# Fitting an antibody to the loops of a FeoA family protein

How do you grip a surface that is partly aromatic and partly bare backbone? Rings call for nonpolar company, while exposed peptide groups call for precisely aimed hydrogen bonds. That was the problem posed by our site, on a FeoA family protein from the TACK group. Every structure and binding effect I describe came from computation, and none from measurement.

Here was the target: MLPLSELKQGSRGRVVSIAAGHGATRRLMEMGLIPGETVEVLSNYFGPVVVRVRGVTFALGRGLASKVLVEVIE

And here was the starting antibody Fv: VH: EVQLVQSGAEVKKPGSSVKVSCKASGGTFSYSIISWVRQAPGQGLEWMGVIRPIDDKTNYAQKFQGRVTITADESTSTAYMELSSLRSEDTAVYYCARGFIYSGEDDATYWGQGTLVTVSS VL: NFMLTQPHSVSESPGKTVTISCTRSSGSSVTLVVQWYQQRPGSAPTTVIYENDERPSGVPDRFSGSIDSSSNSASLTISGLKTEDEADYYCQSFDVTLQVFVFGGGTKLTVL

Folding the sequences together gives this model.
Amino acid sequence: MLPLSELKQGSRGRVVSIAAGHGATRRLMEMGLIPGETVEVLSNYFGPVVVRVRGVTFALGRGLASKVLVEVIE
Amino acid sequence: EVQLVQSGAEVKKPGSSVKVSCKASGGTFSYSIISWVRQAPGQGLEWMGVIRPIDDKTNYAQKFQGRVTITADESTSTAYMELSSLRSEDTAVYYCARGFIYSGEDDATYWGQGTLVTVSS
Amino acid sequence: NFMLTQPHSVSESPGKTVTISCTRSSGSSVTLVVQWYQQRPGSAPTTVIYENDERPSGVPDRFSGSIDSSSNSASLTISGLKTEDEADYYCQSFDVTLQVFVFGGGTKLTVL
């Protein structure tokens, strides 16, 4: 289990929990980052973490991404 | 404490090269993202390129492709920017700027003090 | 790559509030993530806002940031303006397709 910000580009994770305040948790859940959901990391190289969740692509600042705890899916 | 200390000012002739160093302290150098940014007199900030010291991967602004080389030395925690074929319009203050690829509590960008490079005959 | 557009200059009186905009050119569906830098004359830039609305340690809470996805823009708001806030302000974001960082053109803030 590790922060979403630490997933390598091209890997997938399953959301376990969100370790954030109410406002940040609400924003993350509105993007579909809820426990049990699968997230694909499209970019995590130089800039913000870019993910795909349920076919929708969005960017997260590394701070916000670090509050999403995931299990790596091989 | 994160600090970036750059090498001193340089005066160069047209056609030569300059190599500016940026020594980082605090945090883990390998997990840094080091950008180089320049500022000509009276002008705005212009991004030149970036390196990830952990795997030496780089990317450069198209304007500088072929003239700029950014490198990093993990053993000394130092990044370098070399600009070749210098012209008078390359006269600027050159900054290194550091972010991190692993999350911490404070992901703000940290800036070096700047290095003035003057290109004149 | 996309461009970030800022007003060239803004001015306001001490004690008042100013907002500096940073608009990303059209054509991107990826959410906007912006940093704001303050640069006083003769000095290196310093970060006043990162990740849209976060303040580094030591930055007063009268500095705030926000984004508006409907207008594809970010804003830096400085309330309770002080004469020491007179500086150039730059926004910065990242083009995920080209993997390059992009700066806005800068905004000169004058406090009169």

I'll call the binder's heavy and light chains HC and LC, with residues numbered sequentially along each chain. Each variant was built on, and compared with, the best design so far, which I'll call the reference.

## The heavy chain at target Y45 and S66

Scoring HC R52H, in CDR-H2, suggested essentially unchanged binding. The arginine had lain against target Y45 and F46 and made a hydrogen bond to the Y45 backbone. Histidine kept only the packing against Y45, and elsewhere HC S103 left target S66. The contacts didn't explain why those losses cost so little. The starting design remained the reference.

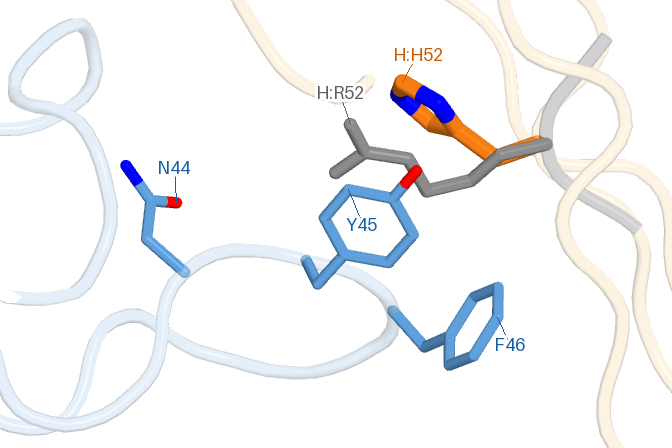
HC R52H beside target N44, Y45 and F46, with the old side chain gray, the new one orange and the target's residues blue. Only one of the repeated predictions is pictured each time, with dashes for its possible hydrogen bonds; the text goes by what most predictions agree on, which may be fewer bonds.

HC S103D, within CDR-H3, had a neutral influence on predicted binding. Serine had rested against S66 in a target helix, whereas aspartate found no lasting partner. Meanwhile HC D107 met target R62, and LC T31 met target F58. Perhaps these shifts balanced out, or perhaps the serine contact was worth little. Serine stayed.

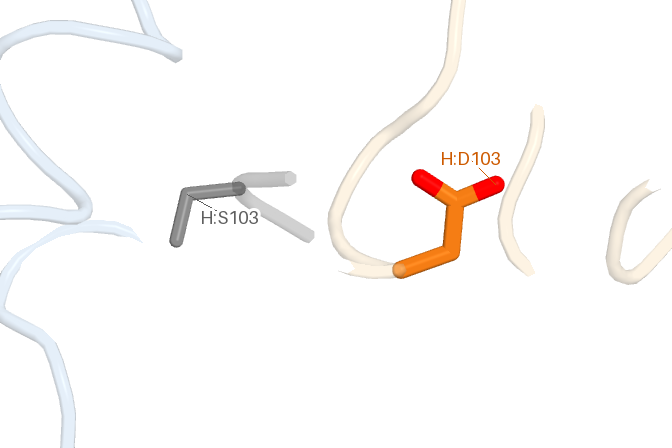
HC S103D, with the old binder laid onto the new pose and no target residue near enough to draw.

## CDR-L3 and the aromatic loop

Honestly, the LC F94K mutant looked like a large step backward in the predictions. Phenylalanine had covered target F46, G47 and P48. With lysine, the binder could not be placed reliably, so I have no new contacts to describe. A flexible, charged side chain was probably a poor substitute for a flat ring on that nonpolar stretch. Phenylalanine was kept.

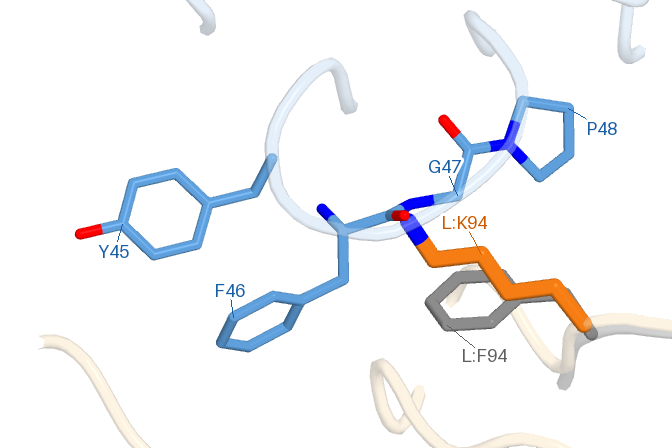
LC F94K laid onto the earlier design's pose, with target Y45, F46, G47 and P48.

Once LC Q99N was in the sequence, predicted affinity was about the same. Glutamine had formed a hydrogen bond with target S43. Asparagine, one methylene shorter, gave that up and settled against target F46. It seemed an even trade, and the reference stood.

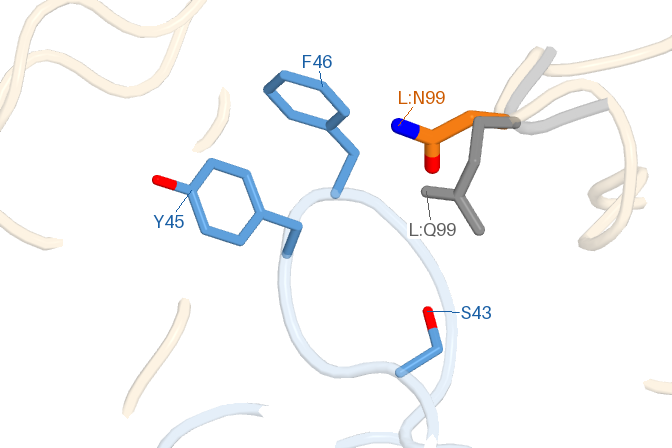
LC Q99N with target S43, Y45 and F46.

## The heavy chain facing the target's helices

Scoring HC F100V, in CDR-H3, suggested no real change in binding. Phenylalanine had only grazed target R62, and valine did likewise, while HC S103 lost its contact with target S66. Apparently this ring contributed little to the interface. The mutation was not carried forward.

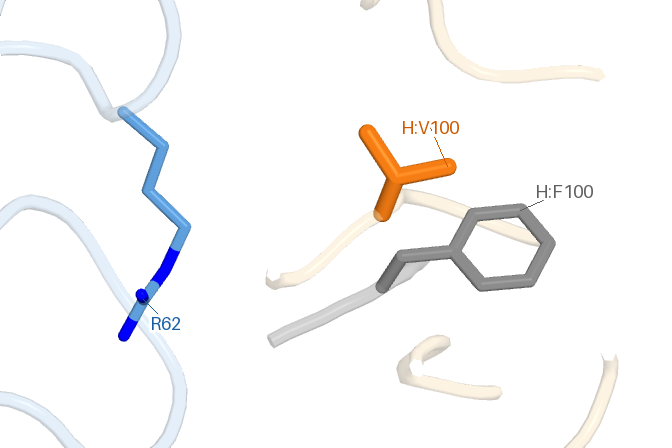
HC F100V with target R62.

HC I101L, next door in CDR-H3, favored binding in the model. Isoleucine had merely brushed target S5, Y45 and R62. With leucine, the residue made a backbone hydrogen bond to R62, although HC S103 came away from target S66.

Now, leucine's side chain cannot make hydrogen bonds, so how could it help? Isoleucine branches right beside the backbone, and leucine one carbon farther out. My inference is that moving the branch let the main chain adopt a better geometry. This variant became the reference.

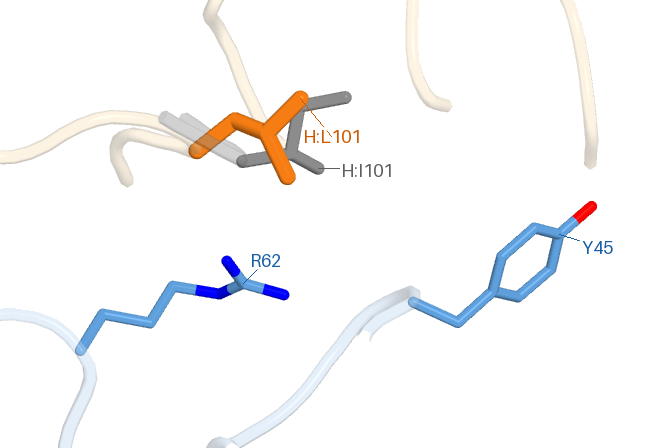
HC I101L with target Y45 and R62.

The HC I33A mutant, in CDR-H1, frankly looked like a major setback for computed binding. In the reference, isoleucine touched both target F46 and R62, and alanine held neither. HC R52 also lost its hydrogen bond to the target Y45 backbone, and HC Y102 moved from target E6 to R62. A new contact between LC V30 and target V50 did not rescue the design. Isoleucine's bulk probably filled the space between loop and helix and steadied its neighbors. It stayed.

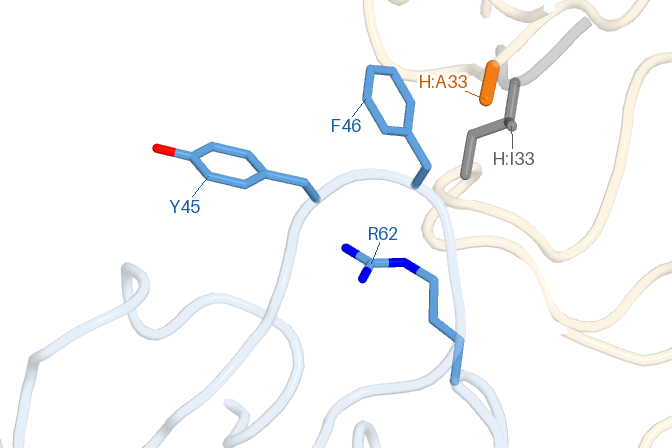
HC I33A with target Y45, F46 and R62.

Once HC Y102W was in CDR-H3, expected affinity was much lower. Tyrosine had leaned on target E6, but tryptophan made no persistent contact, and HC I33 lost touch with target R62. A bigger ring offers more surface only if it can be seated, and this one apparently could not. Tyrosine was retained.

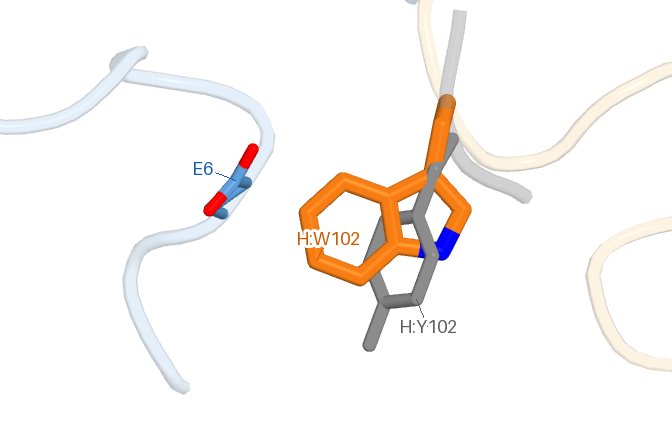
HC Y102W with target E6.

Scoring HC D107S, also in CDR-H3, suggested better binding. The aspartate had bonded to the target G63 backbone in the starting design, but in the current reference it only skimmed that residue. Serine did the same, and HC I33 lost its contact with target R62, so the contacts did not account for the gain. One possibility is that a poorly partnered charge was costlier to pull out of water than a small hydroxyl. The reference now carried HC I101L/D107S.

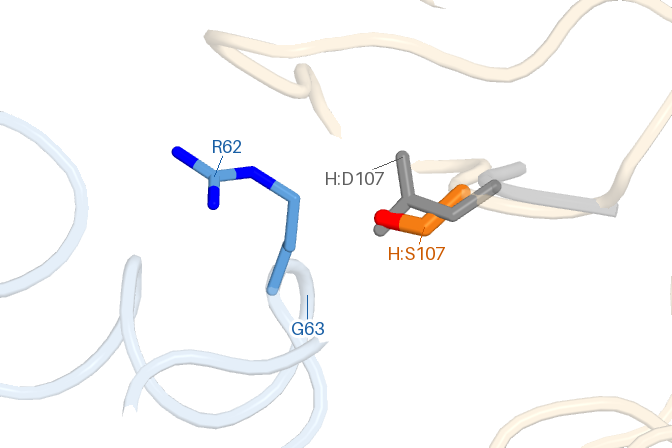
HC D107S with target R62 and G63.

## CDR-L1 and the strand at target A59

LC V33P, within CDR-L1, strongly disfavored predicted binding. Valine had spanned target P48 and A59, while proline reached only P48. Nearby, LC T31 lost its hydrogen bond to the A59 backbone, though LC V30 picked up target F58. Proline restricts the main chain and removes an amide hydrogen, so it plausibly bent the loop out of alignment with the strand. Valine stayed.

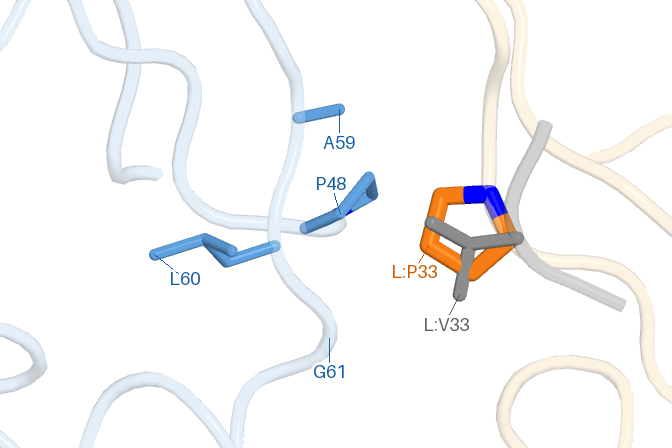
LC V33P with target P48, A59, L60 and G61.

## CDR-H2 and the aromatic loop

Honestly, the HC K57L mutant looked like an improvement in modelled binding. Lysine had lain along target Y45. Leucine sat against target F46 instead, and LC Q99 took up contact with Y45. Both rings therefore still had partners, and I suspect the benefit came from extending the hydrophobic enclosure of F46. HC K57L/I101L/D107S became the reference.

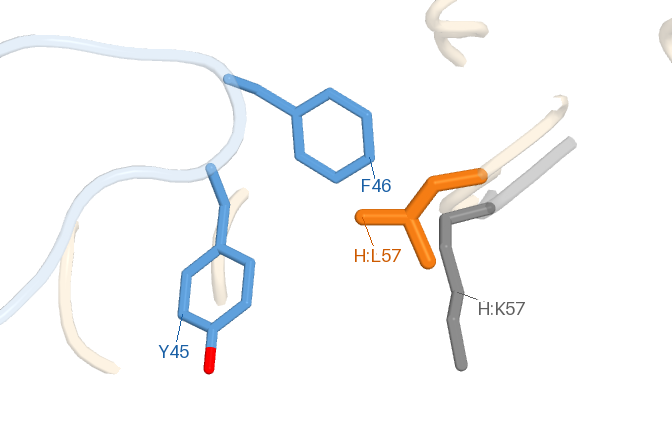
HC K57L with target Y45 and F46.

## The rim, and target E6

With HC Y31N in CDR-H1, predicted affinity stayed about level. Neither tyrosine nor asparagine engaged the target consistently. Elsewhere HC I33 regained target R62, and HC Y102 made a backbone hydrogen bond to target S5. Notice that added contacts did not automatically make a better design. The reference was unchanged.

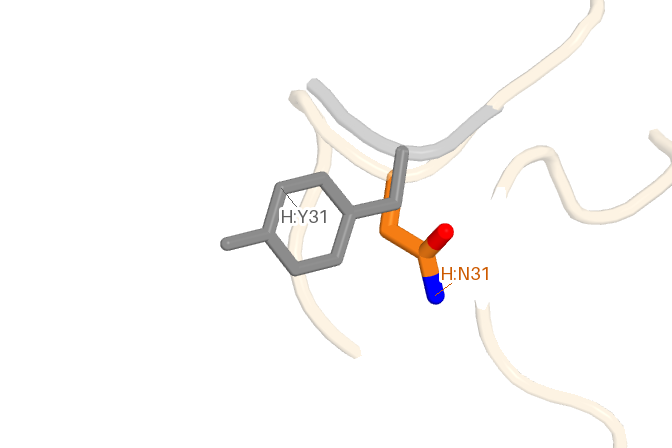
HC Y31N, with no target residue close enough to draw.

Scoring LC D53S, in CDR-L2, suggested much the same binding. Neither residue had a stable target contact, and the other contacts held. Swapping aspartate for serine was thus no general recipe; presumably this charge lay too far out to matter. Aspartate stayed.

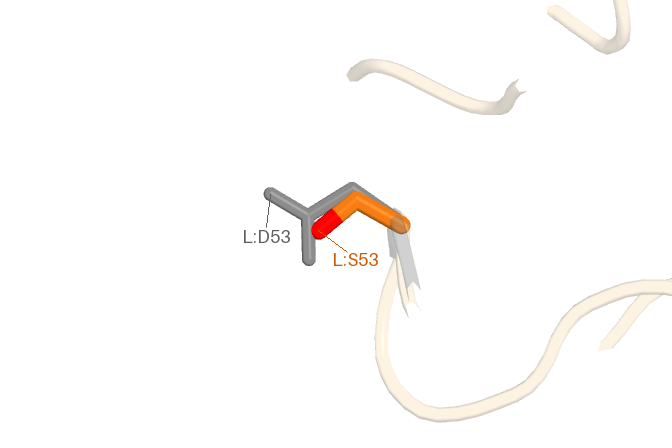
LC D53S, with no target residue within drawing range.

HC Y102D, within CDR-H3, disfavored binding in the calculations. The tyrosine's contact with target E6 disappeared, and aspartate found no replacement, although LC T31 gained target F58. You might blame repulsion between acids, and it may have contributed. But neutral tryptophan had also lost E6, with a larger penalty against its own reference. The reading that fit both was that tyrosine's size and shape suited this spot, and it was kept.

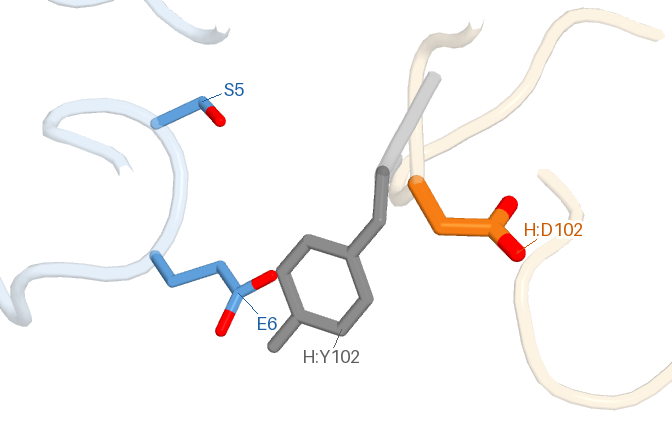
HC Y102D with target S5 and E6.

## The light chain at target A59 and S43

The LC T31I mutant, in CDR-L1, looked like a step backward for predicted binding. Threonine had both nestled against target A59 and formed a hydrogen bond to its backbone. Isoleucine scarcely reached it. Both residues branch beside the main chain, so the likely trouble was the missing hydroxyl, the extra bulk, or both. Threonine remained.

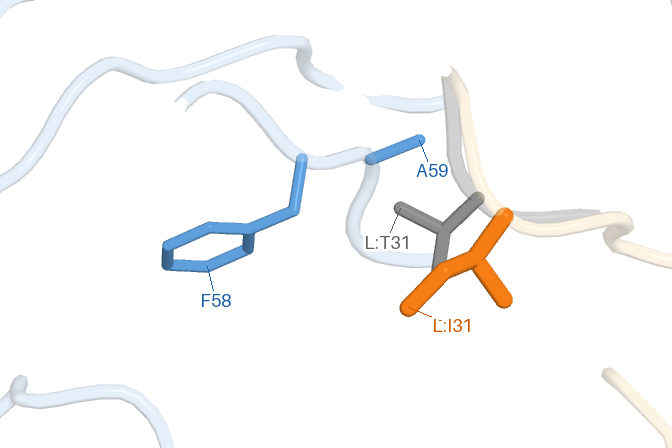
LC T31I with target F58 and A59.

Once LC Q99N was in the sequence, this time on the updated reference, computed affinity was again about unchanged. Asparagine preserved glutamine's contact with target Y45 but dropped the hydrogen bond to target S43, and LC V33 came off target A59. In both backgrounds the S43 bond seemed dispensable, perhaps because water could serve as well. Glutamine stayed.

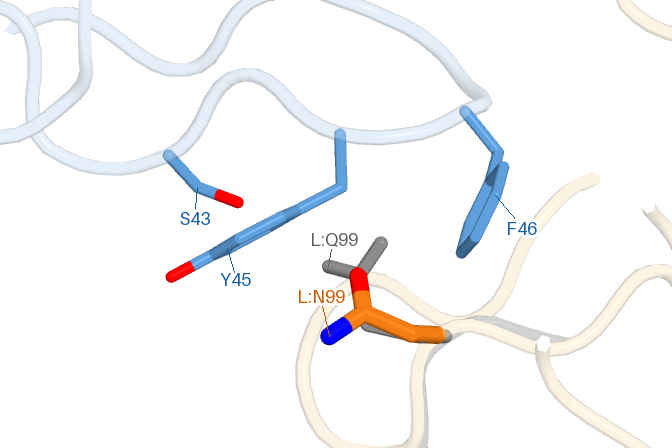
LC Q99N in the updated reference, with target S43, Y45 and F46.

## The interface as a whole

The best design was HC K57L/I101L/D107S, with the light chain unchanged, and it was predicted to bind far better than the start.

Its sequence was: VH: EVQLVQSGAEVKKPGSSVKVSCKASGGTFSYSIISWVRQAPGQGLEWMGVIRPIDDLTNYAQKFQGRVTITADESTSTAYMELSSLRSEDTAVYYCARGFLYSGEDSATYWGQGTLVTVSS VL: NFMLTQPHSVSESPGKTVTISCTRSSGSSVTLVVQWYQQRPGSAPTTVIYENDERPSGVPDRFSGSIDSSSNSASLTISGLKTEDEADYYCQSFDVTLQVFVFGGGTKLTVL

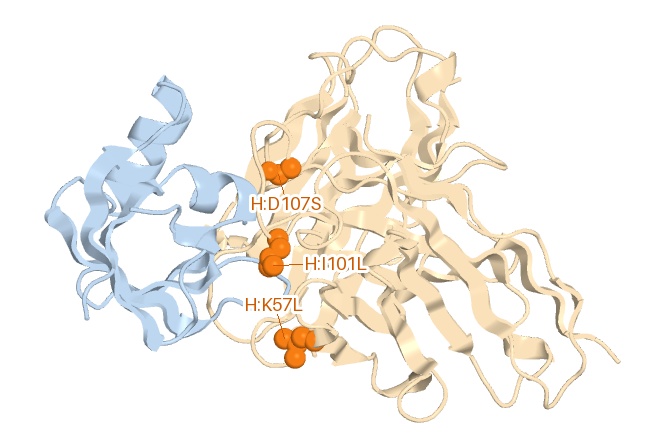
The whole final complex, with the target pale blue, the binder pale orange and the side chains of HC K57L/I101L/D107S as orange spheres.

So what did this target want? Around target F46, the predictions favored a largely nonpolar enclosure, with an aromatic ring at LC F94 and aliphatic bulk at HC I33 and L57. HC V50, HC N59 and LC F101 also lined it but were never varied.

Along the target's backbone, they favored a small hydroxyl residue at LC T31 with valine at LC 33 beside target A59, and leucine at HC 101 with its backbone bond to target R62. LC E51 bonded to the backbone of target R62, G63 and L64, though its contribution went untested. By the helices, they preferred tyrosine at HC 102 against target E6, and neutral serine over aspartate at HC 107.

The mutations tried at HC 31, 52, 100 and 103 and at LC 53 and 99 made little predicted difference. What the predictions warned against was putting charge at LC 94, shrinking HC 33, placing proline at LC 33, trading the LC 31 hydroxyl for hydrocarbon, or replacing the HC 102 tyrosine with a larger ring or an acid.